Mutations in a minibinder against a Vibrionaceae zinc-finger protein

The target was a transcription factor zinc-finger domain-containing protein from Vibrionaceae, or possibly one domain of it. The site comprised a strand, the proline-containing loop after it, and a nearby helix and loop.

Target sequence: MKCPKCHSNFEQLHTALGDVERCTECKGLWLDAYEVEAMKPLADEIDCGDEAVGKAYNVVDRISCPVCPNNKLLRLVDPKQPHIWFESCPTCKGRFYDAGEFKDLATLDLSDFFKKFGLTERV

Starting binder, 75 residues: QSEFERAARPFLRNRFSRRTFDAFIRAMIEHFIRQGRIRSIDDLGLIVIRDDDDYVEVVVPDANGNPLDRVRVRR

Backbone model:
Amino acid sequence: MKCPKCHSNFEQLHTALGDVERCTECKGLWLDAYEVEAMKPLADEIDCGDEAVGKAYNVVDRISCPVCPNNKLLRLVDPKQPHIWFESCPTCKGRFYDAGEFKDLATLDLSDFFKKFGLTERV
Amino acid sequence: QSEFERAARPFLRNRFSRRTFDAFIRAMIEHFIRQGRIRSIDDLGLIVIRDDDDYVEVVVPDANGNPLDRVRVRR
């Protein structure tokens, strides 16, 4: 299975709560839809990539599902955290997060309140 | 064409970025609340962004997946 953004191999991460795919180069994450909430407590363990690299890959769009042939991923945004965009397959529902974005998703509940007041995230 | 589409069109055509998208989403939520279409942000589902060579399309569903609005603007 190849990373949909940089085309490097995925490595399988074996965690106490299940398995997650991580790109060996850009460190982007591929999760099954059912795993997203379960894996949030392990975000610091599985999302180890450089946030600057992850942000550089944010501009790469129109990417293909690494599991489903000929499927394009949809770009999705949770309106509660609109600064975090992710890609998801409309068929298998797998989700791709660039390096650093899953950790942000898992740890920013209080930061979302601060963003409501117009504060920027820490650089 | 909806009020949402009219307000969104110049924004989506010219300056599509994650930071400016946050401001757009906040304005959209306030607009839907003023219209009585939703009570809060919790009544929205995941927003779909389709970015093709010719168009940008944003689909805004309710929490059940039914479309509340759709904006499609030419690049």

All complexes were modeled, and every binding outcome was predicted from them rather than measured. In the starting model, the binder's first strand paired with target Arg75 and Val77, while its second helix lay against target Pro82 and Trp85. Mutations always refer to the binder. Each variant was made from, and compared with, the best design so far, called the reference.

The first variant was Ile47Val/Ile49Tyr, in the first strand, where Ile47 touched target Pro79 and Ile49 lay against target Arg75, Val77 and Trp85. Predicted affinity was lower. Both backbone hydrogen bonds survived, but of these side-chain contacts only the one with target Arg75 remained, suggesting that strand pairing needed the support of nonpolar packing.

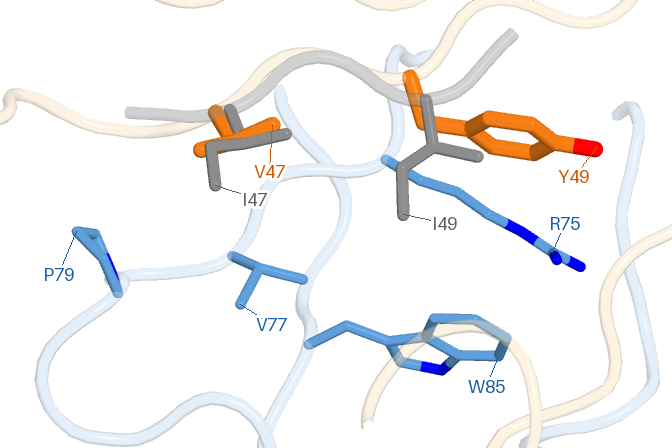
Ile47Val/Ile49Tyr near target Arg75, Val77, Pro79 and Trp85, with old side chains gray, new ones orange and target residues blue. Only one of the repeated predictions is pictured each time, with dashes for its possible hydrogen bonds; a bond that most other predictions lack is treated as absent in the text.

Ser17Tyr/Arg26Trp/Leu46Gln changed a loop serine that grazed target Trp85, a helix arginine without a steady partner, and a loop leucine resting on target Asp78 and Phe86. Computed binding went down. Tyr17 reached target Trp85 as binder Phe16 lost it, and Gln46 moved to target Leu76. A polar amide may have been a poor substitute for leucine beside an aromatic ring.

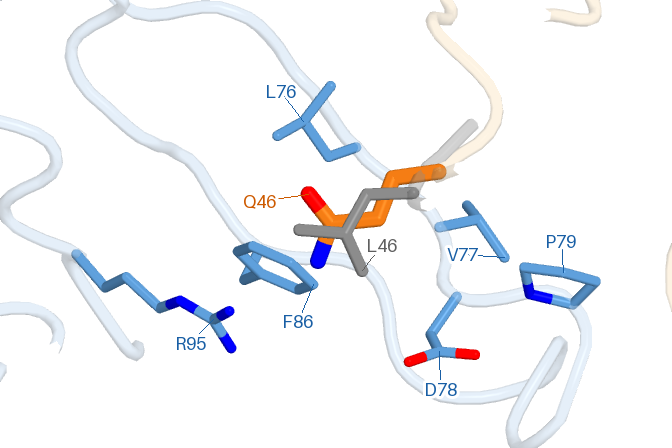
Leu46Gln with target Leu76, Asp78 and Phe86.

Ile47Val/Ile49Val/Val73Ile shortened both isoleucines facing the target strand and loop, and altered a third-strand residue with no lasting target contact. Predicted affinity was far lower, and the binder could not be placed reliably. Trimming both isoleucines possibly removed too much nonpolar surface.

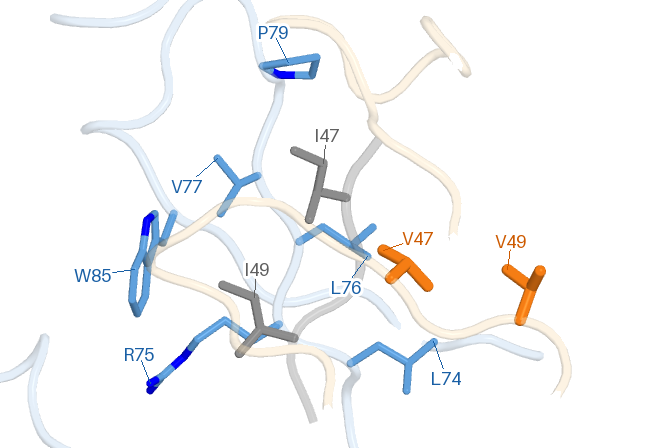
Ile47Val/Ile49Val laid onto the reference pose, near target Arg75, Val77, Pro79 and Trp85.

In Arg26Glu/Ile49Val/Val60Ile, only Ile49 had been steadily engaged, with target Arg75, Val77 and Trp85. Computed binding was essentially unchanged, and the starting design remained the reference. Val49 kept the backbone hydrogen bond and still touched target Trp85, so valine appeared tolerable here, at least with Ile47 intact.

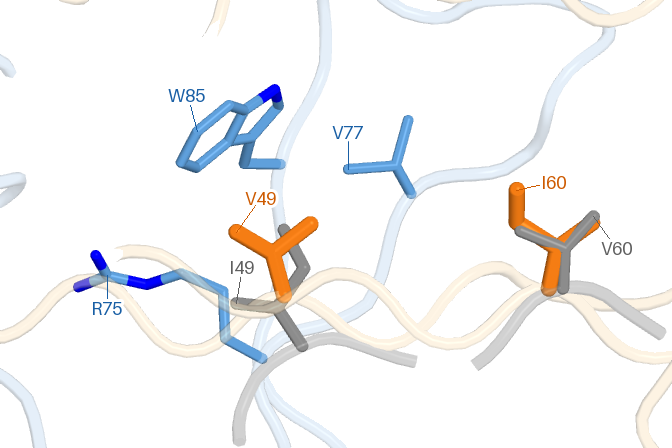
Ile49Val/Val60Ile with target Arg75, Val77 and Trp85.

Ile41Phe/Val48Trp/Ile49Val combined that valine with aromatic replacements for loop residue Ile41, which touched target Pro79 and Lys80, and strand residue Val48, which touched target Leu76. The set was computed to be unfavorable. Trp48 added target Leu74, but Phe41 lost target Pro79 and Val49 retained only its backbone bond. The added bulk apparently did not repay the lost packing.

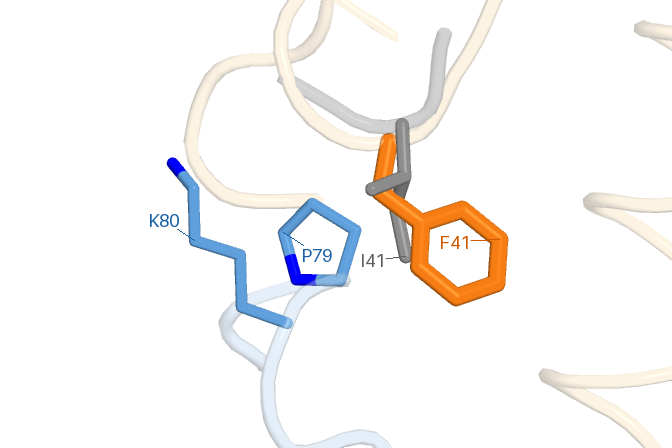
Ile41Phe beside target Pro79 and Lys80.

Ile41Val/Val48Ala placed smaller side chains at the same contacts with target Pro79, Lys80 and Leu76. Predicted affinity was higher, and this variant became the reference. Val41 kept both its partners, while Ala48 only brushed the target strand. Binder Arg15 gained a salt bridge to target Asp61, and binder Asp52 took over from Asp53 in pairing with target Arg62. Less bulk may have let the binder settle differently, though neither mutation was tested alone.

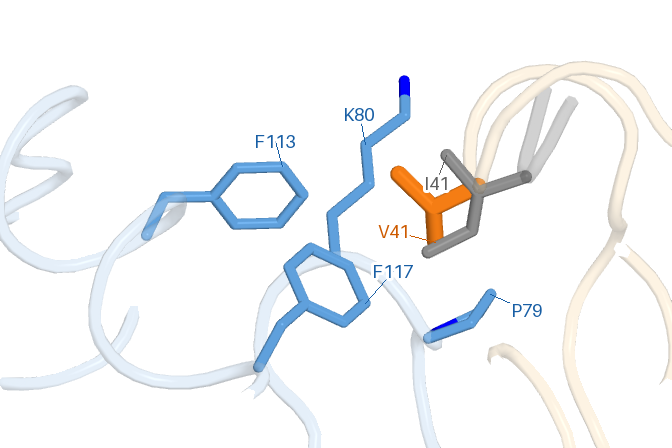
Ile41Val with target Pro79, Lys80, Phe113 and Phe117.

Val41Ile/Ala48Glu/Ile49Phe restored isoleucine beside target Pro79 and Lys80, and changed the strand residues next to target Leu76 and Arg75. Computed binding went down. Glu48 lay against target Leu76 and Phe49 against target Arg75, but the salt bridges reverted to their starting arrangement. Reversing the size reductions, or putting a charge against leucine, could have been responsible.

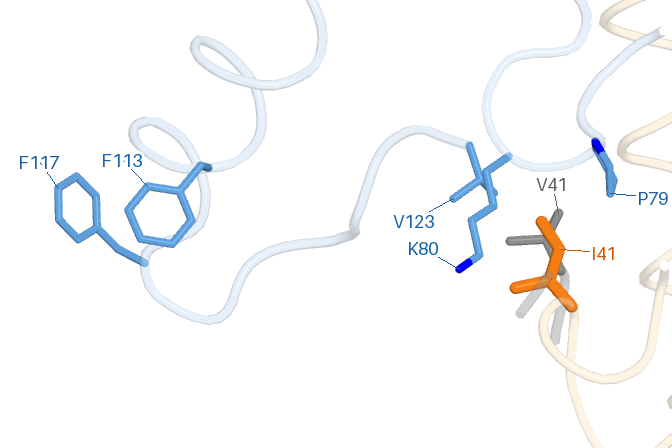
Val41Ile beside target Pro79 and Lys80.

Ile29Trp/Glu30Tyr/Asp42Trp introduced three aromatic residues. In the second helix, Ile29 had touched target Pro79 and Phe117, and Glu30 had grazed the latter; loop residue Asp42 had paired with target Lys80. Predicted affinity was lower. The binder shifted, Trp29 met target Leu119, and Trp42 lay against target Lys80 and Glu121. The large rings probably displaced the binder from target Pro79, which binder Val41 also lost.

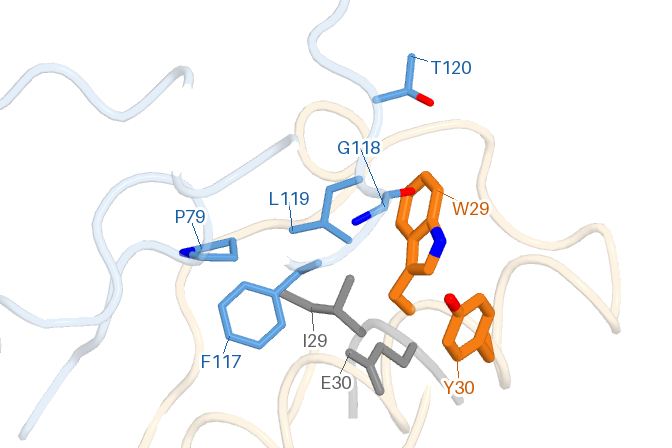
Ile29Trp/Glu30Tyr with target Pro79, Phe117 and Leu119.

Leu46Val/Asp52Gln altered the leucine on target Asp78 and Phe86 and the loop aspartate paired with target Arg62. The pair was computed to be unfavorable. Val46 touched target Leu76 instead, seemingly too short for the old contacts, and neutral Gln52 could not form a salt bridge. Either loss may have mattered.

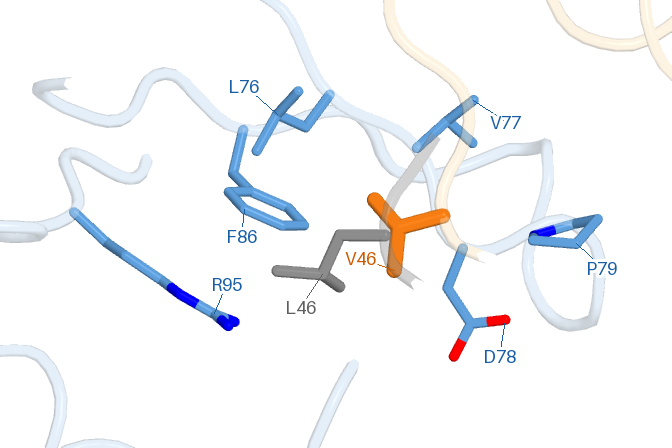
Leu46Val with target Leu76, Asp78 and Phe86.

Arg18Tyr/Gly45Met replaced a loop glycine near target Pro79 and a second-helix arginine. That arginine had hydrogen-bonded to target Asn58 and the Trp85 backbone, lain against both residues, and paired with target Glu101. Computed binding went down sharply, leaving no dependable model of the complex. Tyrosine presumably could not reproduce this charged network, although losing glycine's flexibility may also have hurt.

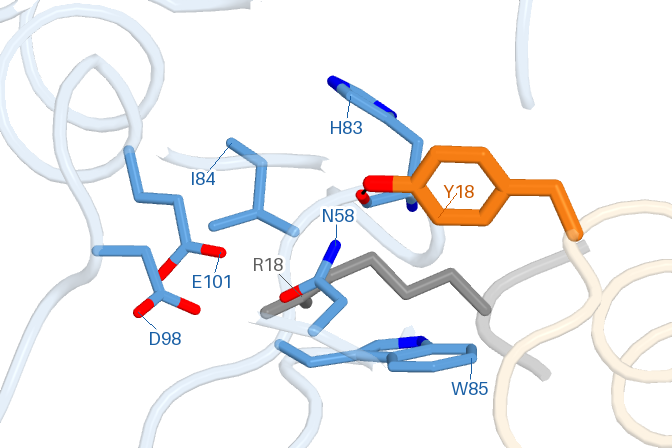
Arg18Tyr with target Asn58, Trp85 and Glu101.

Pro10Ala/Val41Ile/Leu46Pro changed a first-helix proline without steady target contact, the valine on target Pro79 and Lys80, and the leucine on target Asp78 and Phe86. Predicted affinity was much lower, and the binding mode was uncertain. Proline restricts the backbone and might have distorted the approach to the binder's first strand.

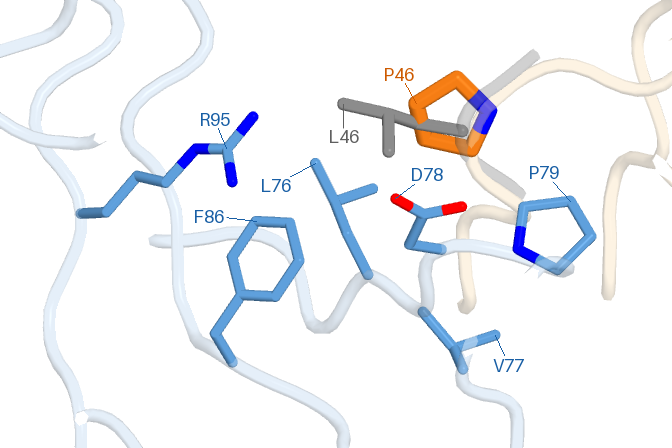
Leu46Pro with target Leu76, Asp78 and Phe86.

In Ile47Tyr/Asp52Tyr, tyrosines replaced the strand residue engaging target Val77 and Pro79 and the salt-bridge partner of target Arg62. This was computed to be strongly unfavorable. No reliable complex emerged, so crowding at the paired strands and loss of charge attraction were only possible explanations.

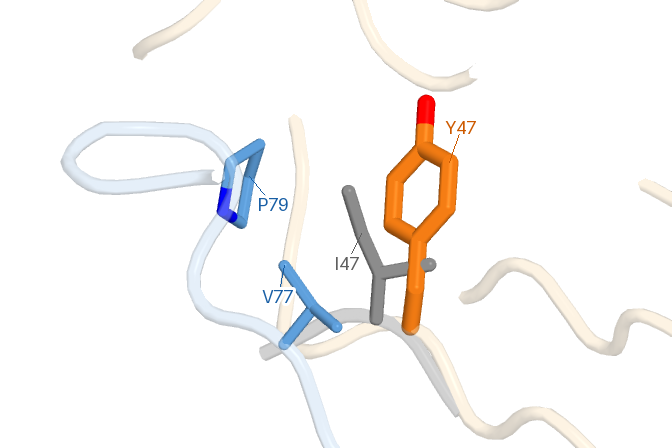
Ile47Tyr beside target Val77 and Pro79.

Arg26Ile/Glu30Trp lay in the second helix. In this reference, Arg26 touched target Pro82, Lys116 and Thr120, while Glu30 skimmed target Phe117. Computed binding went down. The binder moved, with Ile26 on target Phe114 and Trp30 on target Phe117 and Leu119, and binder Arg18 no longer lay against target Asn58 and Trp85. The new hydrophobic contacts may have drawn the helix from a better position.

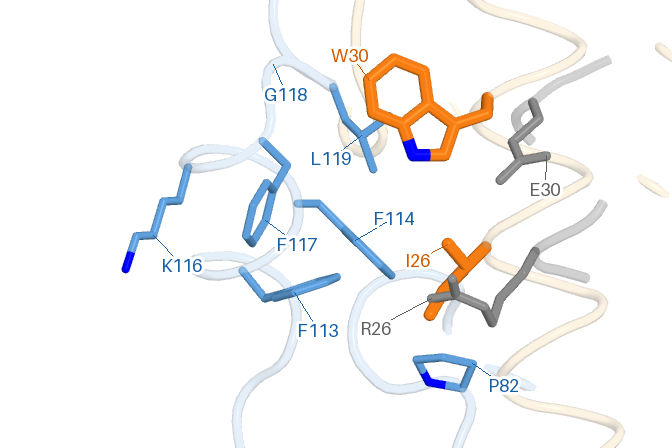
Arg26Ile/Glu30Trp with target Pro82, Phe114, Lys116, Phe117 and Leu119.

Ile47Arg/Asp51Thr changed two strand residues, one engaging target Val77 and Pro79, the other just reaching target Asp61. Predicted affinity was far lower, with no well-defined placement of the binder. Removing an acid near another acid seemed unlikely to be costly, making the charged arginine at a nonpolar contact the likelier cause.

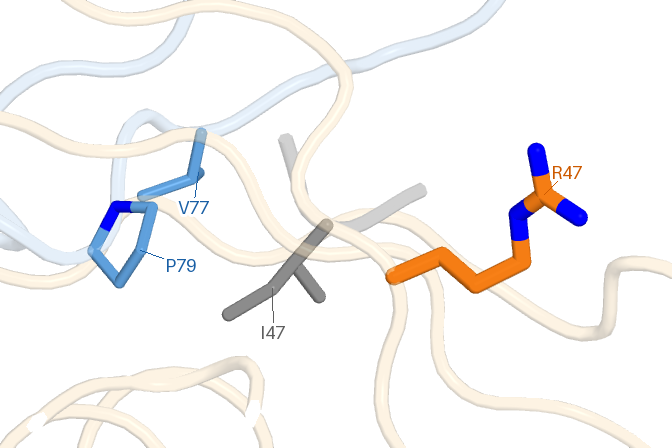
Ile47Arg laid onto the reference pose, beside target Val77 and Pro79.

Arg18Lys/Leu46Val made conservative replacements of the arginine contacting target Asn58, Trp85 and Glu101 and the leucine contacting target Asp78 and Phe86. Computed binding went down steeply. Lys18 kept the packing and salt bridge but lost the hydrogen bonds, Val46 again moved to target Leu76, and binder Asp52 lost its salt bridge. The earlier Leu46Val variant had suffered less, suggesting that position 18 needed arginine's guanidinium group as well as its charge.

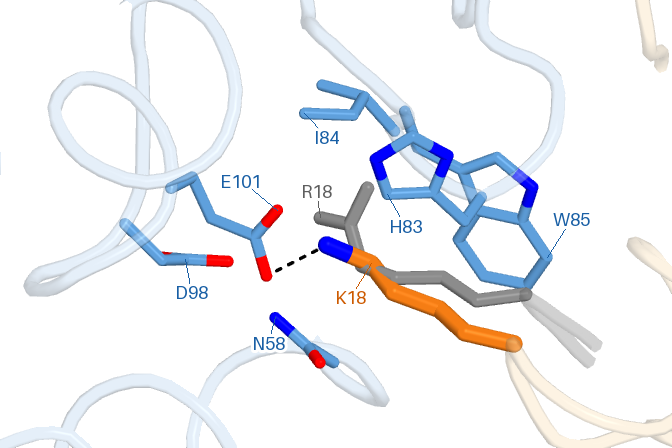
Arg18Lys with target Asn58, Trp85 and Glu101.

Arg18Thr/Asp22Thr/Ile29Leu changed the same arginine and two more helix residues, Asp22 on target Pro82 and His83, and Ile29 on target Pro79 and Phe117. The combination was computed to be unfavorable. In a shifted complex, Thr18 retained only target Trp85, Leu29 made only glancing contacts, and Thr22 touched target Pro82, Phe113 and Phe117. New packing perhaps partly offset the loss of arginine's polar contacts.

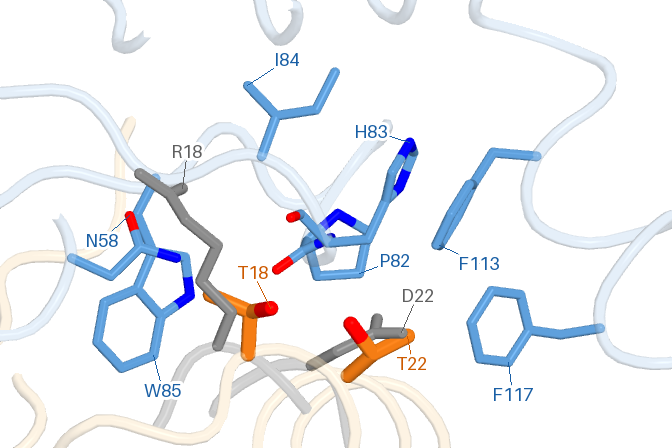
Arg18Thr/Asp22Thr with target Asn58, Pro82, Trp85, Phe113 and Phe117.

Val41Trp/Leu46Ala/Asp52Trp replaced loop residues that touched, respectively, target Pro79 and Lys80, target Asp78 and Phe86, and target Arg62. Predicted affinity was much lower. The model was too uncertain to explain this through contacts, though added bulk, a truncated leucine and a lost charge could each have contributed.

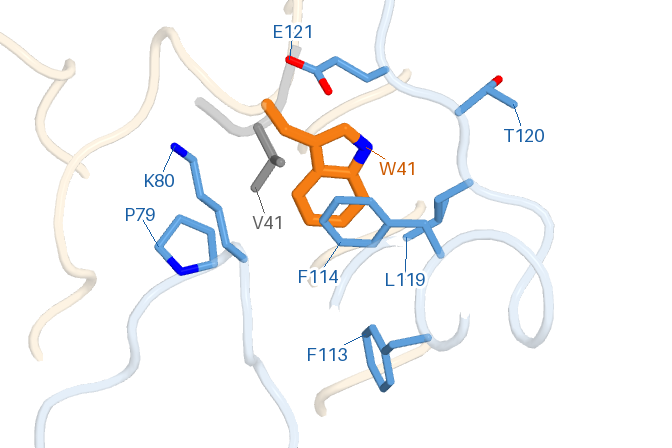
Val41Trp with target Pro79, Lys80 and neighboring residues.

Asp22Asn/Ile49Asn put amides at the helix position touching target Pro82 and His83 and the strand position hydrogen-bonded to target Arg75. Computed binding went down greatly, and no trustworthy arrangement was found. Asparagine is polar and less suited to strands than isoleucine, so it may have weakened the pairing at position 49.

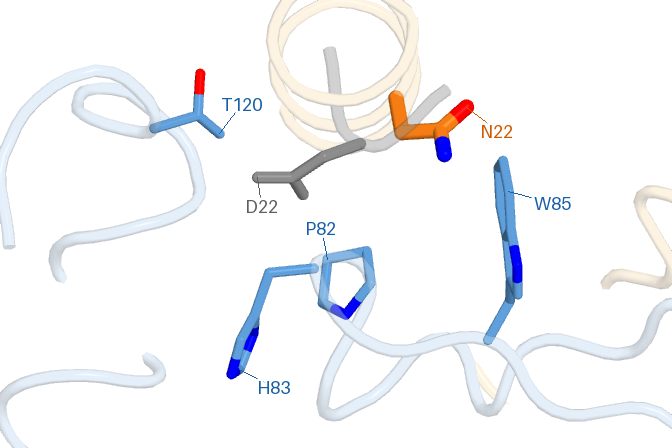
Asp22Asn laid onto the reference pose, near target Pro82, His83 and Trp85.

Ser2Thr/Phe16His/Ile25Tyr changed a serine with no steady target contact, a loop phenylalanine that grazed target Arg75 and Trp85, and a helix isoleucine on target Pro82. Predicted affinity was far higher, and the variant became the reference. His16 touched target Val59 and hydrogen-bonded to target Asp61. Tyr25 lay against target Pro79 and Pro82 and hydrogen-bonded to the backbone of the former. The binder shifted, bringing its Phe21, Arg50 and Asp51 against target Pro82, Leu74 and Arg62, respectively, while its Arg18 left target Asn58 and its Asp42 lost the salt bridge to target Lys80. Both new rings combined packing with a hydrogen bond, which plausibly explained the gain, but their effects were not separated.

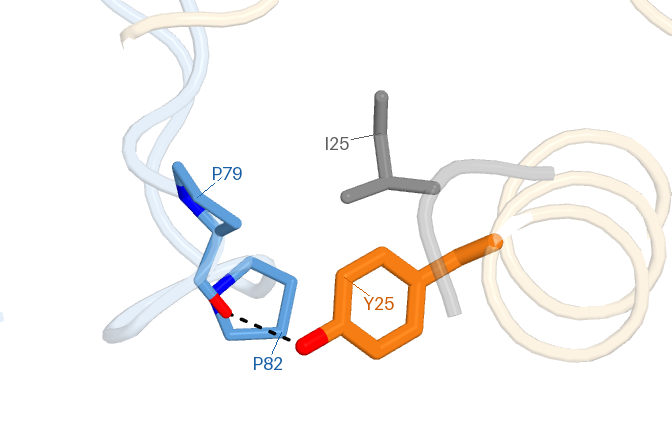
Ile25Tyr beside target Pro79 and Pro82.

This was the best design overall, carrying Ser2Thr/Phe16His/Ile25Tyr/Ile41Val/Val48Ala. Its interface was modeled with confidence, and its predicted affinity was far higher than that of the start.

Final binder sequence: QTEFERAARPFLRNRHSRRTFDAFYRAMIEHFIRQGRIRSVDDLGLIAIRDDDDYVEVVVPDANGNPLDRVRVRR

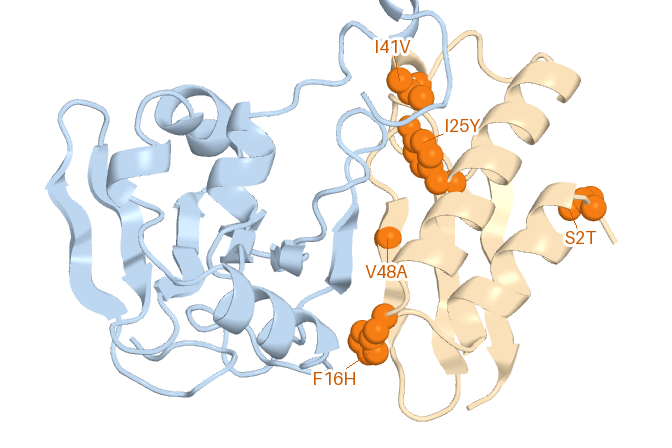
The whole final complex, with the target pale blue, the binder pale orange and side chains that differ from the start as orange spheres.

The predictions favored a binder strand paired with the backbone of target Arg75 and Val77, with isoleucine at binder positions 47 and 49, although valine at 49 was tolerated in one combination. They favored leucine at 46 to reach target Asp78 and Phe86, and the smaller pair of valine at 41 and alanine at 48. On the binder's second helix, the preferred set was arginine at 18, finally hydrogen-bonded to the backbone of target Pro82 and His83, phenylalanine at 21 against target Val77, Pro82 and Trp85, and tyrosine at 25 across both loop prolines. Binder Arg15 and His16 complemented target Asp61, and binder aspartates 51 to 53 met target Arg62.

The predictions disfavored variants that replaced binder Arg18, Leu46 or Ile47, put aromatic residues or asparagine at 49, or added large rings at 29, 30, 41, 42 or 52. These mutations all came in combinations, so their individual costs remained uncertain. Overall, computed binding favored close packing around the target's Pro79 to Trp85 loop, supported by hydrogen bonds, over added hydrophobic bulk alone.